# Fitting a nanobody to UDP-glycosyltransferase 89B1

The surface this nanobody covers on UDP-glycosyltransferase 89B1, from Morella rubra, is made of helices and their adjoining loops. It presents a mixture of charged, polar and hydrophobic residues.

Target sequence: MSMTTATGVHILVYPYPTSGHIIPLLDLTQRLLIRGLTVTVLVTPDNLPLLEPYLSTHPSSLKQLVLPARSPAISFPPLKRIVSNIRAFRDLHYPMLLQWFQSQSSPPIAIVSDILLAWTRHLASELGVPRIVFCPCSAFALSVGFSMGSDPQEPDDPEDMNFQVSFPRIPKSQVYPWWQIPLHVRYFRGDPDKEFFMSNLLDNAANWGFCLTRSSSWSACTLTI

Starting nanobody (VHH): QVQLQESGGGLVQAGGSLRLSCAASGRTPNFNSMGWYRQAPGKERELVATISRDGFPYYADSVRGRFTIARDNAKNTVYLQMNSLNPEDTAVYYCNAVTRRLGEIRINQYWGQGTQVTVSS

Modelled complex:
Amino acid sequence: MSMTTATGVHILVYPYPTSGHIIPLLDLTQRLLIRGLTVTVLVTPDNLPLLEPYLSTHPSSLKQLVLPARSPAISFPPLKRIVSNIRAFRDLHYPMLLQWFQSQSSPPIAIVSDILLAWTRHLASELGVPRIVFCPCSAFALSVGFSMGSDPQEPDDPEDMNFQVSFPRIPKSQVYPWWQIPLHVRYFRGDPDKEFFMSNLLDNAANWGFCLTRSSSWSACTLTI
Amino acid sequence: QVQLQESGGGLVQAGGSLRLSCAASGRTPNFNSMGWYRQAPGKERELVATISRDGFPYYADSVRGRFTIARDNAKNTVYLQMNSLNPEDTAVYYCNAVTRRLGEIRINQYWGQGTQVTVSS
Repeated sequence: MSMTTATGVHILVYPYPTSGHIIPLLDLTQRLLIRGLTVTVLVTPDNLPLLEPYLSTHPSSLKQLVLPARSPAISFPPLKRIVSNIRAFRDLHYPMLLQWFQSQSSPPIAIVSDILLAWTRHLASELGVPRIVFCPCSAFALSVGFSMGSDPQEPDDPEDMNFQVSFPRIPKSQVYPWWQIPLHVRYFRGDPDKEFFMSNLLDNAANWGFCLTRSSSWSACTLTI
Repeated sequence: QVQLQESGGGLVQAGGSLRLSCAASGRTPNFNSMGWYRQAPGKERELVATISRDGFPYYADSVRGRFTIARDNAKNTVYLQMNSLNPEDTAVYYCNAVTRRLGEIRINQYWGQGTQVTVSS
């Protein structure tokens, strides 16, 4: 069976540079390559070994863009490290990506970038390309995050782990006990790192669409309004 | 046939302010981005600030909090308000505009001729 190829279509794929985000995004990348697309994957040097097997398999259609990492001064707590990394990648990679796009004879016509890298929507807007959000999480988990970020539900007693939270606007949602609610959405107001993380999450709402994963496989891509 | 013309450069004392303007003329497209780069003697041209047609700005670390970029789409004009200037801001400032026309693969760039900003100590 032959597939119709999308001639002249080049996609930039930009994972958050940890294996937990890179590996699921490489699964998406392989599906794009099978469809006949040209894909450039952005990696930092420490993560290049994760890409190398795919480069060997797809030598003409898969390309690498290796950009430097800034070593974080902050290794703990984990949320502060993540927030620090997001800022560092923005400050370091934004001008490099602008220059890289401008130097290409056939630059990408779309950016698929990790949900943690919401700042790339501004880059995409400047370059006249759509941004598609990649999230290595379920559509339900993402919807809970958006709902709690916009309209927090919190028990008065912090020890009430069975406080019931409902999401009437999420299809097929149930009532969930507090212990099931992700930690980063709990009591986030007044905490600078949680506020930055939630603001970054909510900034993804103005994108062309989302690509989400279910367990170990892809389930859907949707267009953003 | 697009031309970008900078204005507002000059000499200013450290701590002072300047406002740069850049107007596009000719058969101007609806630019995806307008912005400012700078080049000091003996250094590479570097990004200062950009702003998309939707009004979303980006600033280099060295100017964040001191410089403000703004855009008037109706006039095809971009502005850079530069506050708290220091001698390290001394450079030729170049206006830049970027577009990708519908159906084209390539990104088109347009550059101004530059305006000198000199900050004395």

All structures and outcomes here are computed from predicted interfaces, not measured. Each round changes the baseline, meaning the best design so far. Numbering runs sequentially along each chain and follows no antibody scheme.

## 1. S33G and I107L

The binder's S33, in CDR1, rests against target E126, while its I107, in CDR3, meets target F101 and P107. What happens with S33G and I107L together?

Result: The pair outperforms the starting design in silico and becomes the baseline. G33 makes a backbone-to-backbone hydrogen bond with target E126, and L107 adds target L127 to the earlier contacts. Glycine may allow a closer approach and leucine a snugger fit, but neither is tested alone.

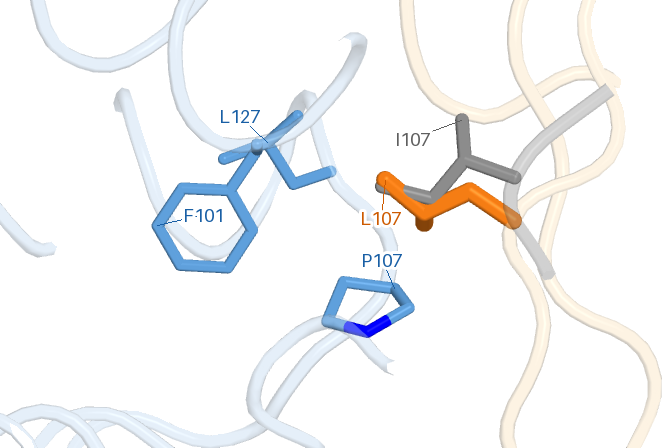
I107L beside target F101, P107 and L127, with the old side chain gray, the new one orange and target residues blue. Only one of the repeated predictions is pictured each time, with dashes for its possible hydrogen bonds; some don't hold up in repeat predictions, and the text doesn't count them.

## 2. L107E

Binder L107 lies against target F101, P107 and L127. How does L107E fare?

Result: It underperforms by a wide margin in silico, so leucine stays. The binder can no longer be placed reliably, probably because burying a carboxylate among hydrophobic side chains is costly.

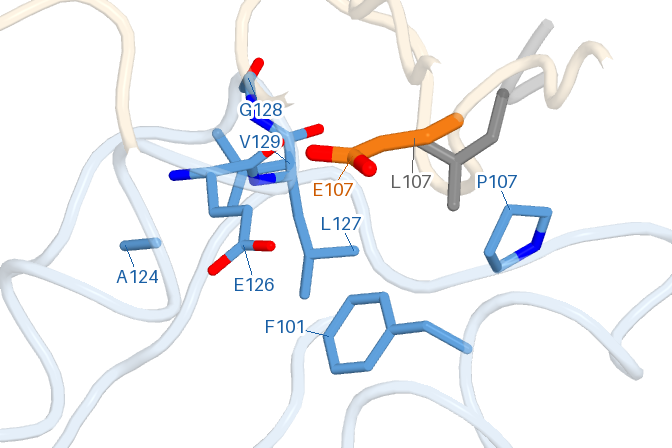
L107E, laid onto the earlier design's pose, near target F101, P107 and L127.

## 3. N32F

In CDR1, binder N32 contacts target E126 and G128. What does N32F do?

Result: The variant badly underperforms in silico and is dropped. No dependable binding arrangement emerges. A bulky ring may not fit where the target's helix gives way to a loop.

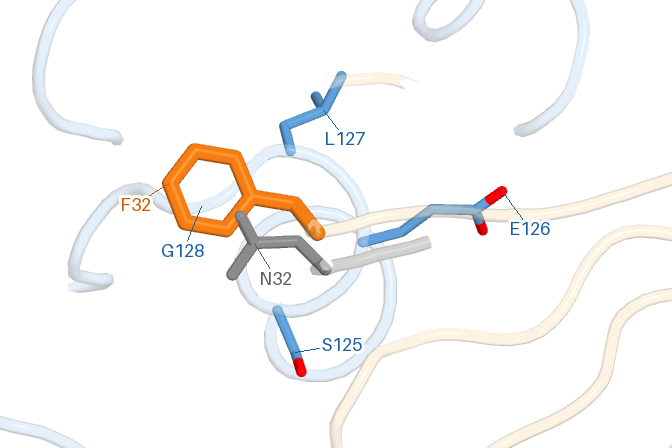
N32F beside target S125, E126, L127 and G128.

## 4. G33S and R100Q

Binder G33 hydrogen-bonds to the backbone of target E126. In CDR3, binder R100 bonds to the backbone of target P108 and touches I109 and V129. What follows from G33S with R100Q?

Result: In silico, the pair greatly underperforms the baseline, which is retained. The variant's placement is uncertain. Because the starting design accommodates serine at 33, losing arginine's reach is the likelier cause, though this round cannot separate the two.

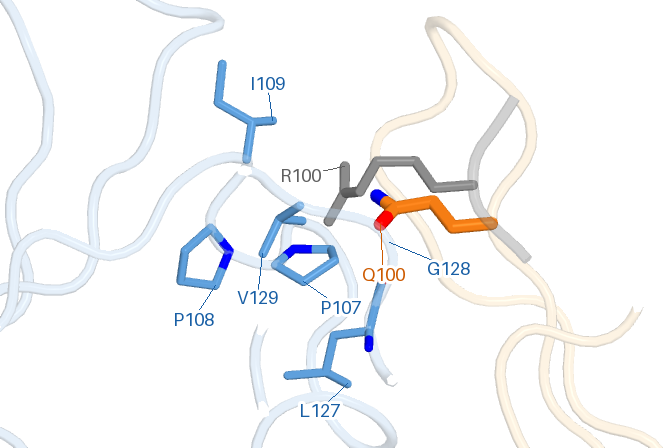
R100Q near target P108, I109 and V129.

## 5. T28I and I105R

Binder T28, in CDR1, has no consistent target contact, and binder I105, in CDR3, touches target S106. How do T28I and I105R compare with the baseline?

Result: They roughly match it in silico and are not adopted. I28 still lacks a steady partner. R105 lies against target G8 and hydrogen-bonds to its backbone, a gain perhaps offset by the cost of pulling arginine from water.

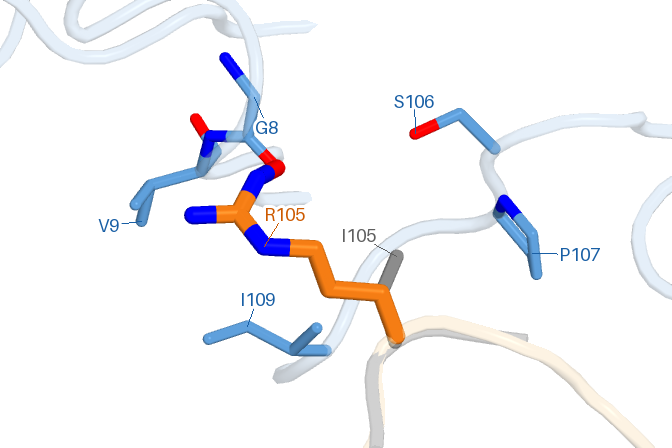
I105R near target G8, S106 and P107.

## 6. Y58H and L107I

In CDR2, binder Y58 hydrogen-bonds to the backbone of target D91 and sits on Y94 and P95. Binder L107 meets target F101, P107 and L127. What comes of Y58H with L107I?

Result: The computed outcome is about level, and the baseline stands. H58 keeps only target Y94, and I107 loses target L127. New contacts may compensate: binder L47 reaches target L98, and binder D61 reaches target D91.

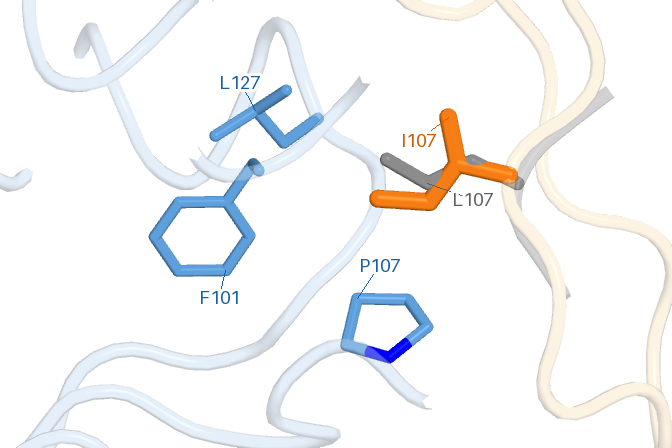
L107I beside target F101, P107 and L127.

## 7. D54Q and R106I

Binder D54, in CDR2, forms a salt bridge with target R121, while binder R106, in CDR3, grazes target P107. What is the effect of D54Q and R106I?

Result: This variant underperforms severely in silico and is set aside. The prediction settles on no trustworthy complex. Removing the two charges might alter electrostatics or loop shape, but the cause is unresolved.

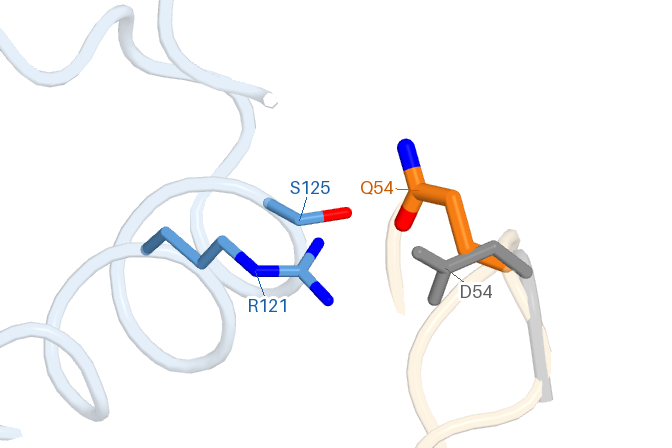
D54Q, superimposed on the earlier design's pose, near target R121 and S125.

## 8. V98L

Binder V98, in CDR3, only brushes target Q102 and E126. What does V98L change?

Result: Leucine strongly outperforms valine in silico and joins the baseline. Binder L98 now rests on target Q102, and binder T50 gains contact with the target's own L98. The extra carbon plausibly fills a gap that valine leaves open.

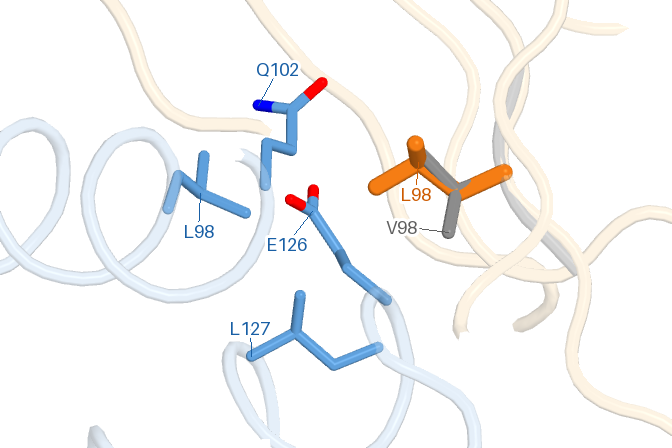
Binder V98L among target L98, Q102, E126 and L127.

## 9. R100A

Binder R100 now hydrogen-bonds to the backbones of target P108 and L127 and lies along G128 and V129. How does R100A perform?

Result: It underperforms heavily in silico, so arginine remains. The model cannot position the variant with confidence. This lone substitution suggests that arginine anchors CDR3 by reaching backbone carbonyls, which alanine's methyl group cannot do.

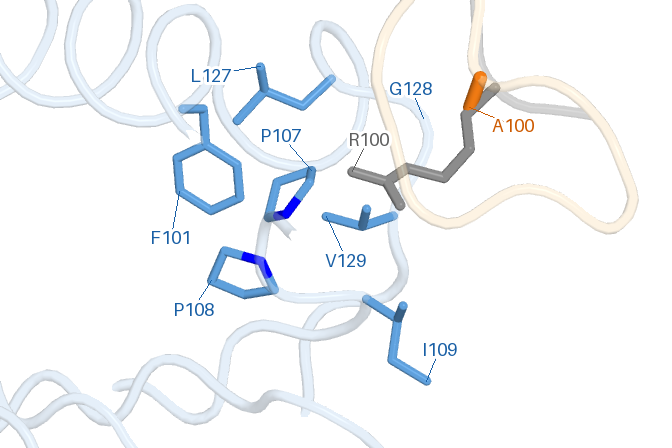
R100A near target P108, L127, G128 and V129.

## 10. N96L and L98H

In CDR3, binder N96 skims target Q102, and binder L98 sits against the same residue. Where do N96L and L98H leave the design?

Result: The pair sharply underperforms in silico and is discarded. L96 still hardly reaches target Q102, while H98 moves to target E126 and bonds to its backbone. Hydrogen bonds vanish between binder Y37 and target Q102, and between the backbones of binder I51 and S52 and target E126. A polar ring at 98 may disturb its neighbors, although N96L could contribute.

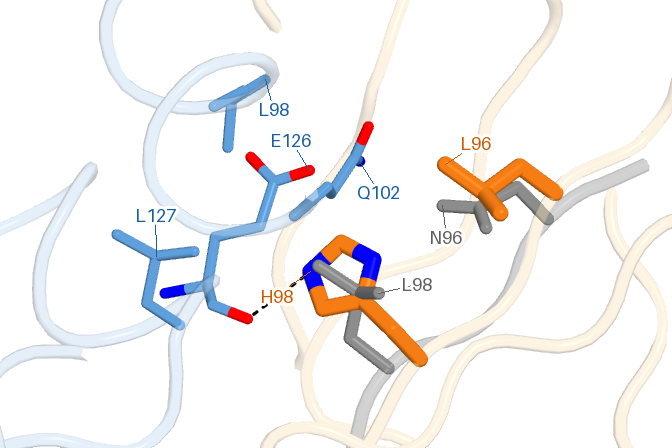
Binder L98H and N96L near target L98, Q102 and E126.

## 11. I105R

In the current baseline, binder I105 touches target G8. What does I105R do alone?

Result: The two designs are roughly tied in silico, and isoleucine is kept. R105 retains the contact and adds a hydrogen bond to the backbone of target G8, while binder D54 loses its salt bridge to target R121. These changes may cancel, or both may matter little.

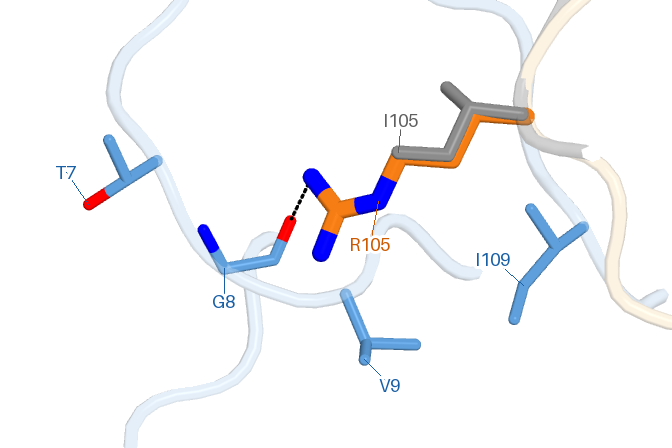
I105R beside target T7, G8, V9 and I109.

## 12. T50N and I105F

Binder T50, in CDR2, touches target L98 and hydrogen-bonds to E126. Binder I105 contacts target G8. How does the design respond to T50N with I105F?

Result: It underperforms by a large margin in silico, and neither substitution is kept. N50 touches target E126 without the hydrogen bond or the target L98 contact, and F105 shifts to target I109. Threonine's pairing of methyl and hydroxyl may be hard to replace, though the new ring could also be responsible.

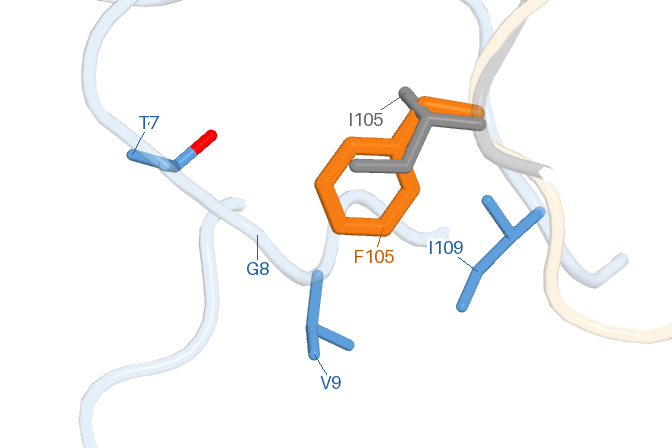
I105F near target T7, G8, V9 and I109.

## 13. T50Y and F56L

Binder T50 spans target L98 and E126, and its CDR2 neighbor F56 leans on target H122. What about T50Y with F56L?

Result: The combination underperforms in silico, leaving the baseline in place. Y50 touches both of threonine's partners but lacks its hydrogen bond, and L56 still meets target H122. Binder N96 gains a hydrogen bond to target Q102, but binder I51 loses its backbone bond to target E126, and binder D54 its bridge to target R121. Tyrosine's bulk may displace CDR2, though F56L cannot be ruled out.

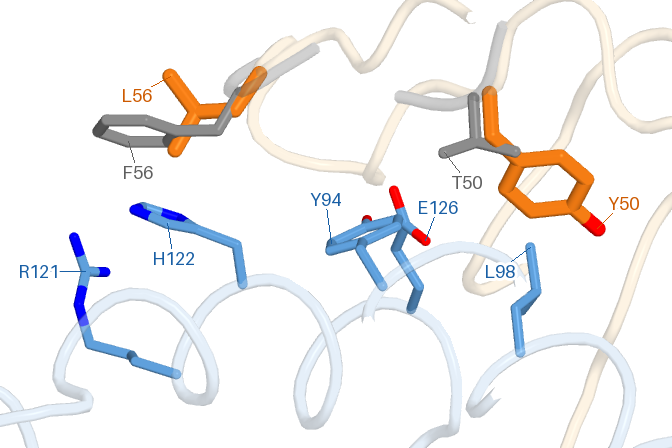
T50Y and F56L near target L98, H122 and E126.

## 14. S52G and Y58F

In CDR2, the backbone of binder S52 hydrogen-bonds to target E126. Binder Y58 bonds to the backbone of target D91 and covers Y94 and P95. What do S52G and Y58F bring?

Result: Together they outperform the baseline in silico and are carried forward. F58 lies against target R90, D91, Y94 and P95, while G52 only grazes target S125 and E126. Binder I51 loses its backbone bond to target E126, and binder D54 trades its bridge with target R121 for a hydrogen bond to H122. Ring packing may matter more here than tyrosine's hydroxyl, and glycine may let the loop resettle; their shares are unknown.

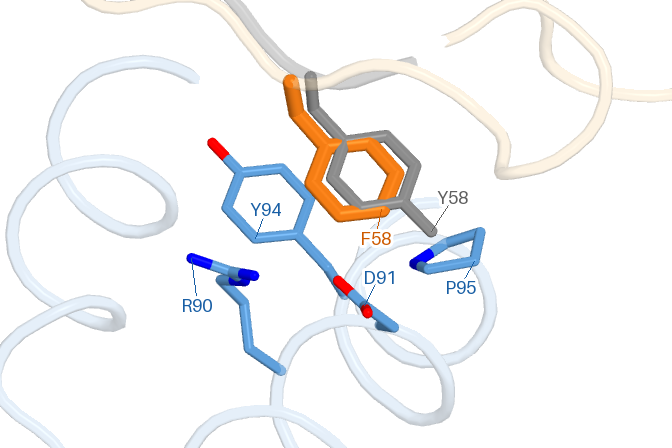
Y58F beside target R90, D91, Y94 and P95.

## 15. D54E and F58K

Binder D54 hydrogen-bonds to target H122, and binder F58 contacts target R90, D91, Y94 and P95. How do D54E and F58K turn out?

Result: In silico they underperform substantially, and the baseline holds. The binder shifts, with E54 barely reaching target R121, H122 and S125. K58 keeps target Y94 but brings a positive charge near R90. Binder R64 loses its salt bridge with target D91, although binder D61 escapes that residue's like charge. Repulsion and lost aromatic packing are plausible causes, possibly alongside the longer acid at 54.

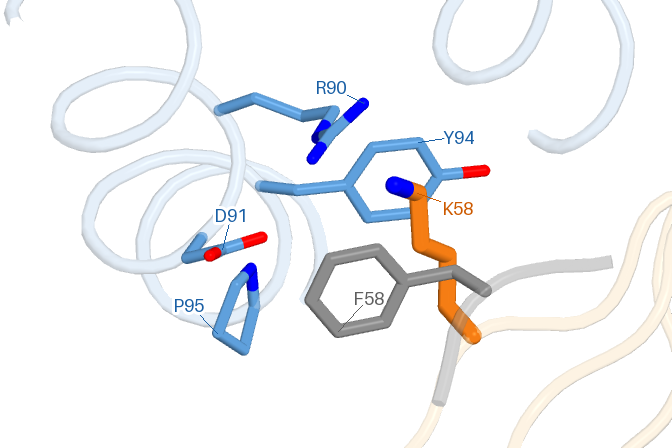
F58K beside target R90, D91, Y94 and P95.

## The final design

The best design overall comes from round 14 and carries S33G, S52G, Y58F, V98L and I107L. It far outperforms the start in silico, with a confidently predicted interface.

Final sequence: QVQLQESGGGLVQAGGSLRLSCAASGRTPNFNGMGWYRQAPGKERELVATIGRDGFPFYADSVRGRFTIARDNAKNTVYLQMNSLNPEDTAVYYCNALTRRLGEIRLNQYWGQGTQVTVSS

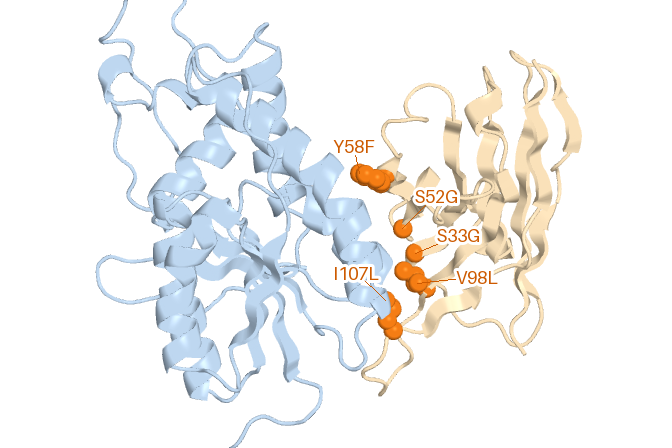
The final complex, with the target pale blue, the binder pale orange and side chains that differ from the start as orange spheres.

## What this target wants from a binder

The clearest predicted preferences come from single substitutions. They favor leucine at binder position 98 against target Q102, arginine at binder 100 reaching the backbone of target P108, and a hydrophobic side chain at binder 107 against target F101 and L127. Binder 32 suits compact asparagine better than phenylalanine.

Less certainly, paired substitutions favor glycine at binder 33 and threonine at binder 50, both hydrogen-bonding to target E126. They also favor an aromatic ring at binder 58 over target Y94 and P95, accompanied by binder G52 and D54. Binder 105 accepts isoleucine or arginine about equally.

The predictions argue against an acid at binder 107, a short side chain at 100 and a bulky ring at 32. More tentatively, they discourage histidine at 98, asparagine or tyrosine at 50, and lysine at 58 beside target R90.